Mutating a minibinder against a Spy/CpxP chaperone

The target is the Spy/CpxP family protein refolding chaperone from Rivihabitans pingtungensis.

Target sequence: MGHHAMMDPAKVDARLDKLKTDLKLTSAQQGAWQRYAGFVREQAKQHREQFDKMREQTPPAHAPERLERMSEHMQLRMKSLEAMKEETRRFYDGLSESQKATFDQAMPQPRQGKRG

Starting binder sequence: SDENDILVAKREVEINGQSFTATASEKGPGRYVVTLTDNDTGETVDVTVEISEDYSEAEVRAILIFKMFEIAFFAADPNDLFRFFLFPGRRRR

Predicted complex (target, then binder):
């Protein structure tokens, strides 16, 4: 049994709710938000499913098959990233300047040290 | 129980500035647990791995180390949006 807190769908919802609150969306923006948030939830669900599948598979004993396994993981990650880029751009372009600043601050940044 | 675990392998992994400690412990014949710890948050993921007893110690270690990298790959998403969902204890900005 693994430690499942890392894949908790309720925490995805909590993060989306906080972002929505912080963005202070207008009524005209609610439809775009619903599409974006629904996309993020679906991506998180797919990622959790891929993790669970990987978790249940014993790695191959030999190096060439392990490289094949990692290549499959990377292909799925690239597909997911491309879809996320498209949907994020679509939502972002409908935000005001102040909302864009809020969105930028809510997104994780490359780590340079501990955030503990 | 953890007091009966035999440590088989330990690695430090860094991906995109994210630091992890991975350990693999033997729980019984052919049964292992790989634990990945996010060194920034202390959050952990445990994965049980069943490996045939027919493999050598070196082969078992290689399988377990690869599993550590697989878990770390999923934990260290280059698109930080997915990091919300894997390590929900990230600090706010």
């Amino acid at each position: 049994m693994g430690h499942h807190a890392m894949m908790d769908p309720a925490k995805v919802d909590a993060r989306l709710d906080k972002l929505k609150t912080d963005l202070k969306l207008t009524s005209a923006q609610q439809g775009a938000w619903q599409r974006y948030a629904g996309f993020v939830r679906e991506q998180a669900k797919q990622h959790r499913e891929q993790f669970d599948k990987m978790r249940e598979q014993t790695p191959p004993a030999h190096a060439p098959e392990r490289l094949e396994r990692m290549s499959e993981h990377m292909q799925l990650r690239m597909k997911s990233l491309e879809a996320m880029k498209e949907e994020t751009r679509r939502f972002y372009d409908g935000l005001s300047e102040s909302q864009k600043a809020t969105f930028d601050q809510a997104m994780p940044q490359p780590r340079q040290g501990k955030r503990g | 129980s953890d007091e009966n675990d035999i440590l088989v392998a330990k690695r430090e992994v860094e991906i995109n500035g994210q630091s992890f400690t991975a350990t693999a412990s033997e729980k019984g014949p052919g049964r292992y647990v790989v634990t990945l710890t996010d060194n920034d948050t202390g959050e952990t993921v445990d994965v049980t791995v069943e490996i045939s007893e027919d493999y050598s110690e070196a082969e078992v270690r290689a399988i377990l180390i690869f599993k550590m990298f697989e878990i770390a790959f999923f934990a260290a998403d280059p698109n930080d949006l997915f990091r919300f969902f894997l390590f929900p204890g990230r600090r706010r900005r």

All structures here, and the direction of every change in binding, are computed predictions that no measurement has confirmed.

Problem 1. With the starting design as the reference, what does E70->I/P88->I do, in the binder's helix and the loop after it?

Solution. The pair is computed to be unfavorable and is dropped. Binder E70 makes a salt bridge with target R69 and a hydrogen bond with H73. Isoleucine still packs against target M54 and H73 and adds M70, but can make neither polar bond, which may explain the loss. Binder position 88 also gives up faint contacts, and binder V45 leaves target M6.

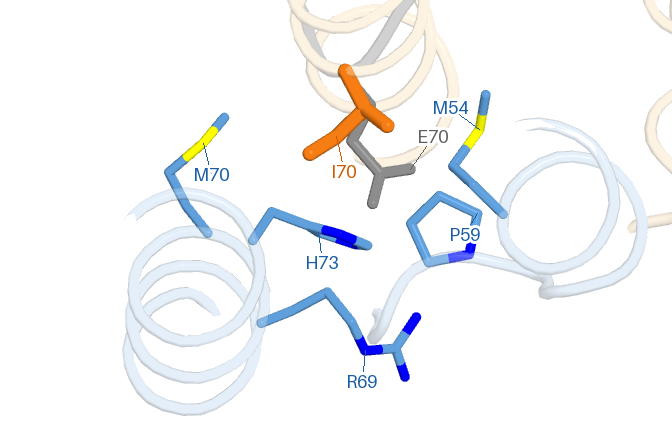
E70->I near target M54, R69, M70 and H73, with the old side chain gray, the new one orange and target residues blue. Each close-up shows one of several predicted models, with close polar atoms joined by dashes; a bond that most other predictions lack is treated as absent in the text.

Problem 2. What about a shorter acid and an aromatic loop residue, E70->D/R90->Y?

Solution. This is computed to be strongly unfavorable, with no reliable placement of the binder, so the reference stays. Binder R90 had no lasting target contact. Aspartate may be too short to reach target R69 and H73 as glutamate does, although the tyrosine could share the blame.

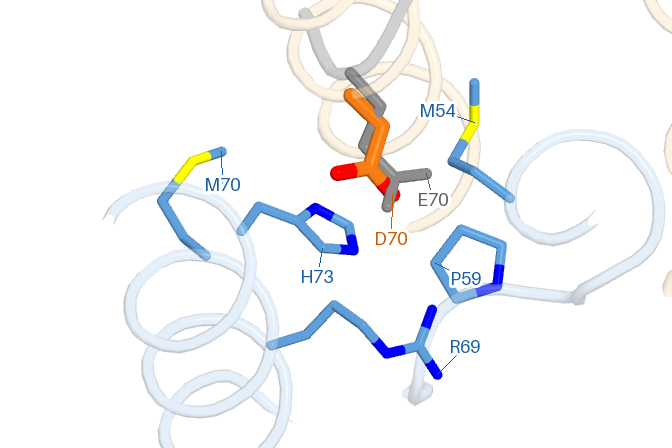
E70->D near target M54, R69 and H73.

Problem 3. How does D46->E/F87->G, in the fourth strand and the end loop, compare?

Solution. It is computed to be neutral and is not kept. Binder position 46 goes from grazing target R55 to a backbone hydrogen bond with it. Glycine gives up a faint touch on target M6, and binder F82 loses target M84. These changes may be minor or may cancel.

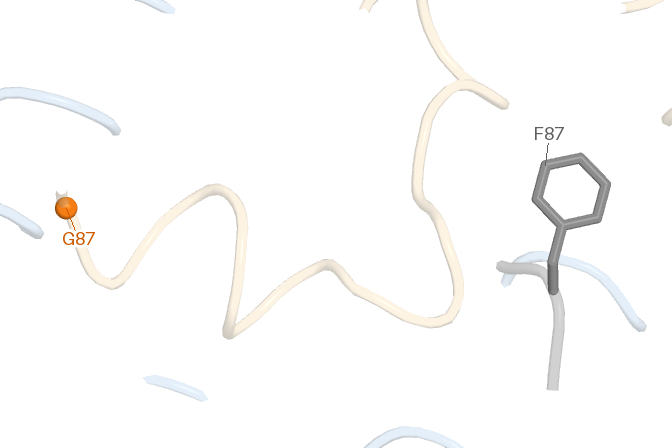
F87->G, with the old binder overlaid on the new pose and no target residue near enough to draw.

Problem 4. What follows from the adjacent helix mutations D77->L/P78->Q?

Solution. The result is computed to be unfavorable, and the reference holds. Binder D77 had no stable partner, whereas leucine lies against target H47 and R77. Glutamine trades proline's light touch on target R77 for M7 and H47. These gains do not explain the decline, but the binder also shifts, and its F73 loses a backbone hydrogen bond to target R77.

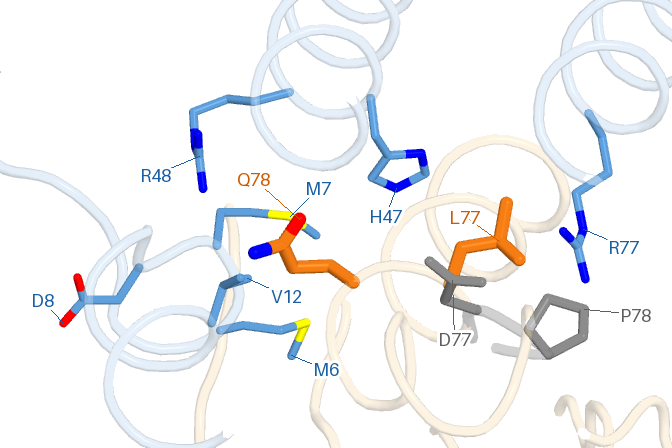
D77->L/P78->Q near target M7, H47 and R77, with the old binder overlaid on the new pose.

Problem 5. How does V47->T/E70->K, a polar strand residue plus a charge reversal in the helix, fare?

Solution. It is computed to be strongly unfavorable, yields no dependable complex and is discarded. Lysine would put a positive charge beside target R69, where glutamate formed a salt bridge, so repulsion is plausible. Threonine may also disturb the packing of binder V47 against target R55.

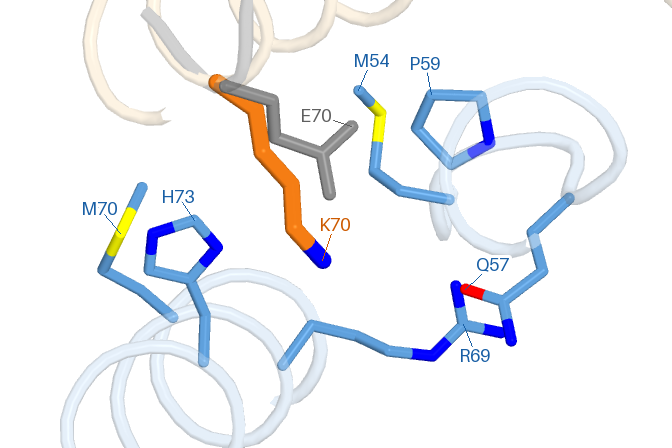
E70->K near target M54, R69 and H73.

Problem 6. Does L81->I/R90->S, in the helix and end loop, change anything?

Solution. The effect is computed to be neutral, leaving the reference in place. Binder L81 only brushes target P108, while isoleucine rests against M84. Neither residue at binder position 90 holds a contact. Swapping similar hydrophobic side chains seems tolerated at 81.

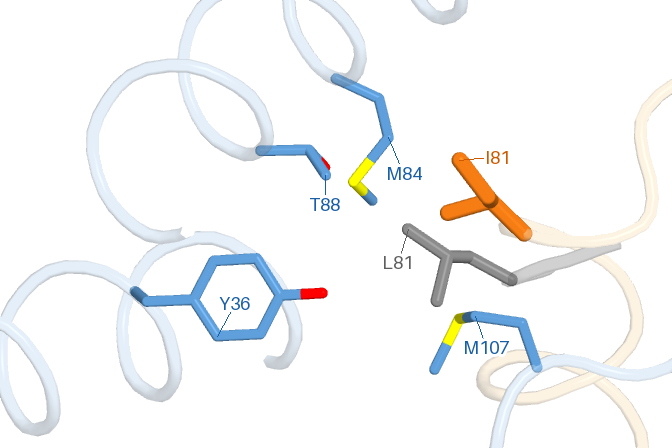
L81->I near target Y36, M84, T88 and M107.

Problem 7. What is the effect of G17->Y/F85->L, in an early loop and at the helix end?

Solution. These mutations are computed to be unfavorable and are set aside. Binder F85 lies against target V12 and A44, whereas leucine meets target L81 in a shifted pose, and binder F82 loses target Q43. Binder position 17 just skims target R111 either way, so the rearranged helix end is the likelier cause.

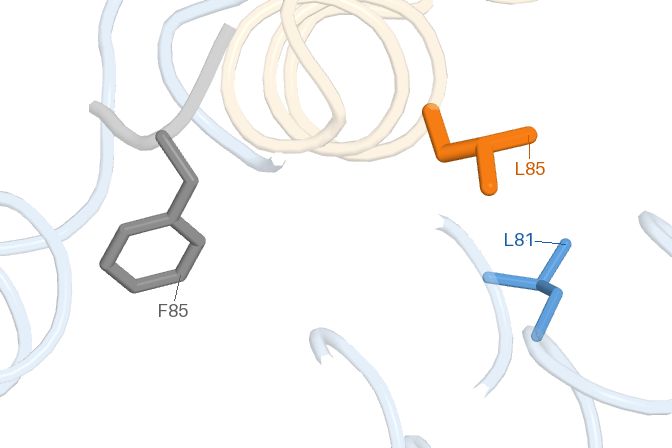
F85->L near target L81, with the old binder overlaid on the new pose.

Problem 8. What happens with D40->S/F85->K, which removes a loop charge and adds one to the helix?

Solution. The pair is computed to be strongly unfavorable and is rejected, with no trustworthy pose. Serine cannot keep binder D40's salt bridge to target R111, and lysine brings charge where a ring met nonpolar target V12 and A44. Either could be responsible.

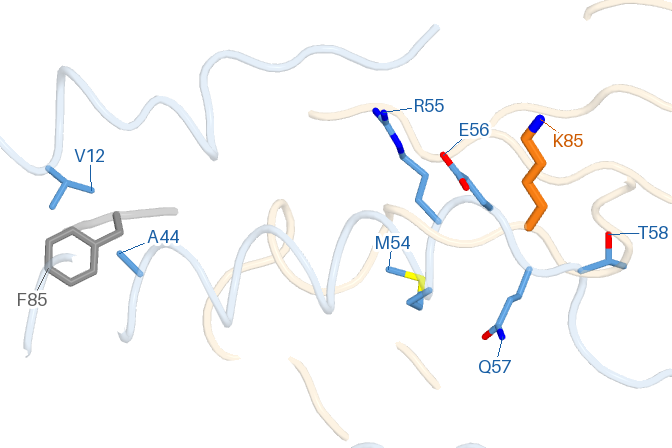
F85->K near target V12 and A44, with the variant overlaid on the earlier pose.

Problem 9. How does the helix respond to I71->W/F82->Q?

Solution. The change is computed to be strongly unfavorable, and the reference stands. Binder I71 had packed against target M54, and binder F82 against target Q43 and M84. Tryptophan may crowd the first site and glutamine may be too polar for the second, but the pose is too uncertain to tell.

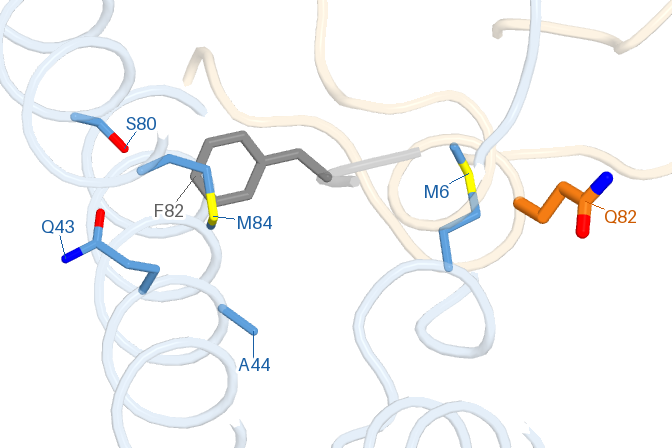
F82->Q near target Q43 and M84, with the variant overlaid on the earlier pose.

Problem 10. What if two helix glutamates are replaced, in E59->Y/E70->L?

Solution. This is computed to be strongly unfavorable, gives no credible pose and is dropped. Binder E59 scarcely reaches target H62, while leucine at 70 cannot bond to target R69 or H73. Every replacement of binder E70 has fared worse, suggesting that both its length and charge matter, though each came with another mutation.

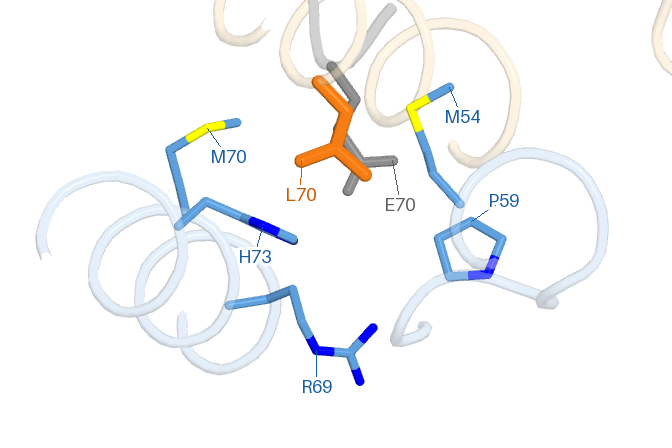
E70->L near target M54, R69 and H73.

Problem 11. Where does K67->D/A75->M, both in the helix, leave the design?

Solution. It is computed to be strongly unfavorable and is not adopted. Binder K67 lies along target M54 and P59 and hydrogen bonds to the backbone of M54 and Q57. Aspartate, short and unable to donate those bonds, keeps only P59, probably a major cost. Binder position 75 grazes target M6 as before. The pose shifts and makes new contacts elsewhere, but binder F66 loses target P59 and R69.

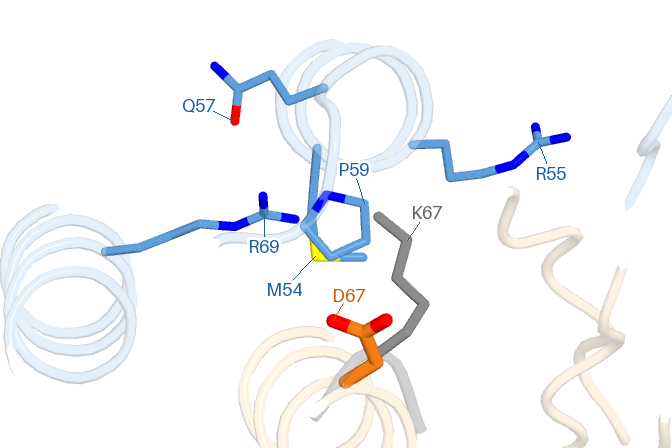
K67->D near target M54, Q57 and P59.

Problem 12. What comes of V49->I/F66->A, in the fourth strand and the helix?

Solution. The outcome is computed to be strongly unfavorable, so the reference is unchanged. The ring of binder F66 spans target P59, R66, R69 and M70, while alanine reaches only the first two. Binder E70 gains target P59 but loses its hold on H73. Binder position 49 stays marginal, so the missing ring is the likelier cause.

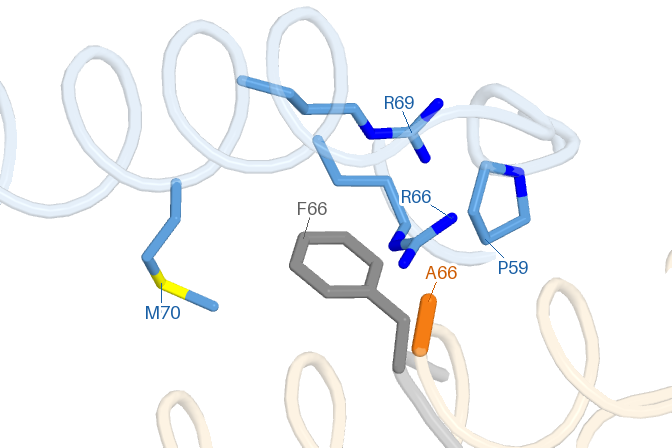
F66->A near target P59, R66, R69 and M70.

Problem 13. How do the helix mutations I63->M/D77->W compare with the reference?

Solution. They are computed to be favorable, and this design becomes the reference. Flexible methionine keeps target P59 and A61 and adds P60. Tryptophan replaces an unengaged aspartate, hydrogen bonding to target H47 and packing against H47, R77, S80 and L81. The pose shifts: binder V49 and F66 gain contacts on the target's proline loop, while binder E50 loses target T58 and binder F82 loses target Q43 and M84. Broader packing plausibly helps, but neither mutation can be credited alone.

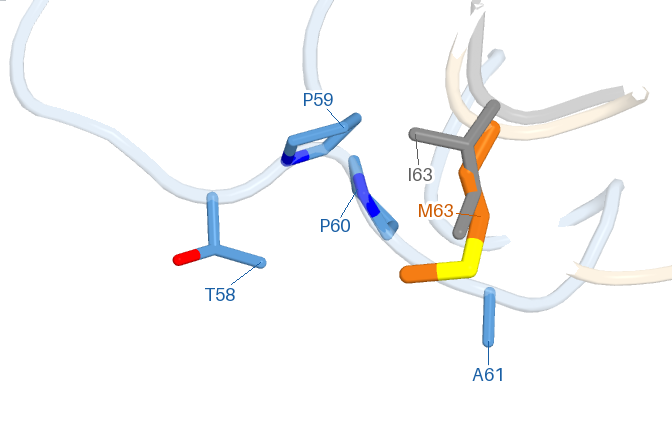
I63->M near target T58, P59, P60 and A61.

Problem 14. From this reference, what does M63->I/F82->A do?

Solution. It is computed to be unfavorable, so binder M63 and F82 stay. Isoleucine loses target P60. Binder F82, by now against target R15, V40 and M107, shrinks to an alanine that hardly reaches R15. Binder E50 regains target T58, but binder V49, F66 and W77 each lose packing. The reversal at 63 cannot be separated from the loss of the ring.

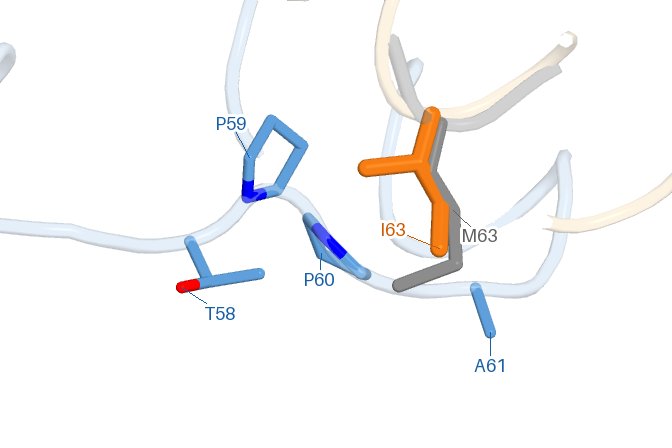
M63->I near target T58, P59, P60 and A61.

Problem 15. What results from R83->E/F85->N at the helix end?

Solution. The pair is computed to be neutral and is not carried forward. Binder position 83 moves from target P108 to M107, and asparagine loses the phenylalanine's contact with target T88. As the pose shifts, binder F82 gains target M84 and binder W77 loses target L81. A ring at 85 thus seems dispensable here, so the earlier losses may reflect the earlier pose or the accompanying mutations.

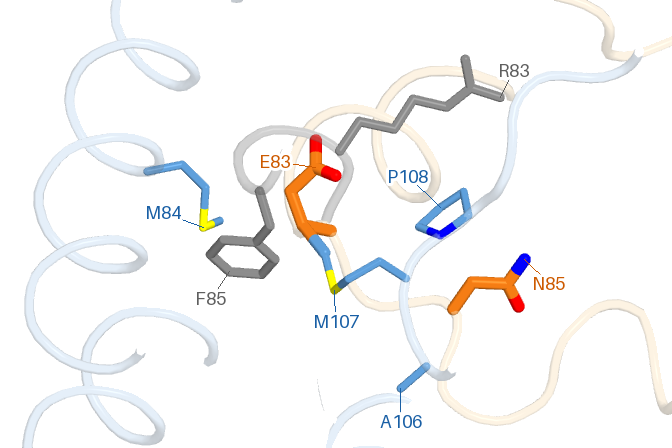
R83->E/F85->N near target M84, M107 and P108, with the old binder overlaid on the new pose.

Problem 16. What happens when A75->K/P78->E puts two charged residues in the helix?

Solution. This is computed to be favorable and becomes the reference. Alanine only skimmed the target's N-terminal loop, whereas lysine lies against H4 and M6. Glutamate keeps proline's contact with target M6, adds H4 and M7, and hydrogen bonds to H4 and the backbone of M7. Binder L81 and F82 also reach target M7, though backbone hydrogen bonds to target R55 and R77 are lost. The longer side chains may secure this loop, and removing proline may steady the helix, but the two mutations are not tested apart.

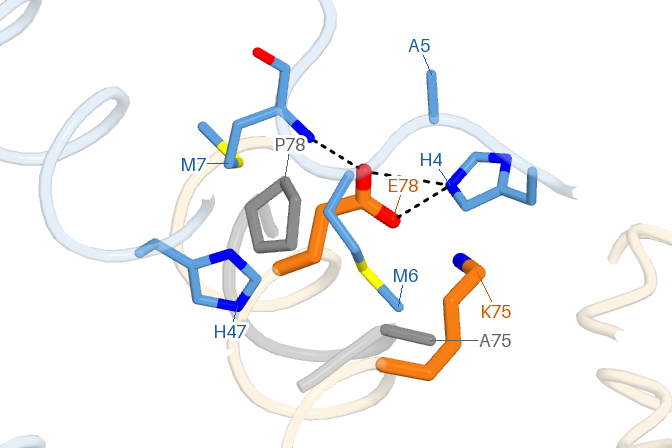
A75->K/P78->E near target H4, M6, M7 and H47.

The best design overall carries I63->M/A75->K/D77->W/P78->E, a combination computed to be strongly favorable relative to the start.

Final binder sequence: SDENDILVAKREVEINGQSFTATASEKGPGRYVVTLTDNDTGETVDVTVEISEDYSEAEVRAMLIFKMFEIAFFKAWENDLFRFFLFPGRRRR

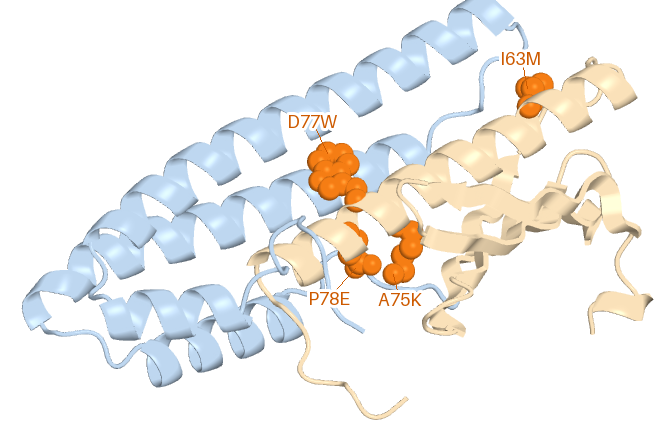
The final complex, with the target pale blue, the binder pale orange and side chains that differ from the start as orange spheres.

Against this target, the predictions favor a binder helix that combines broad packing with a few well-placed polar bonds. At its center are glutamate at 70, for target R69 and H73, and lysine at 67, for the backbone of target M54 and Q57. An aromatic ring at 66 covers target R66, R69 and M70. Binder F73 and F74, never mutated, pack against the target helices around M74 and F51, and binder I71 rests on target M54.

Around that center, the predictions favor two pairs: methionine at 63 on the target's proline loop with tryptophan at 77 by target H47 and R77, and lysine at 75 with glutamate at 78 along target H4 to M7. A large hydrophobic residue appears preferable at binder position 82, while 83, 87 and 90 seem more tolerant, and 85 depends on context. With the caution that all mutations came in pairs, the predictions argue against replacing binder E70, putting a short acid at 67, or removing the rings at 66 and 82.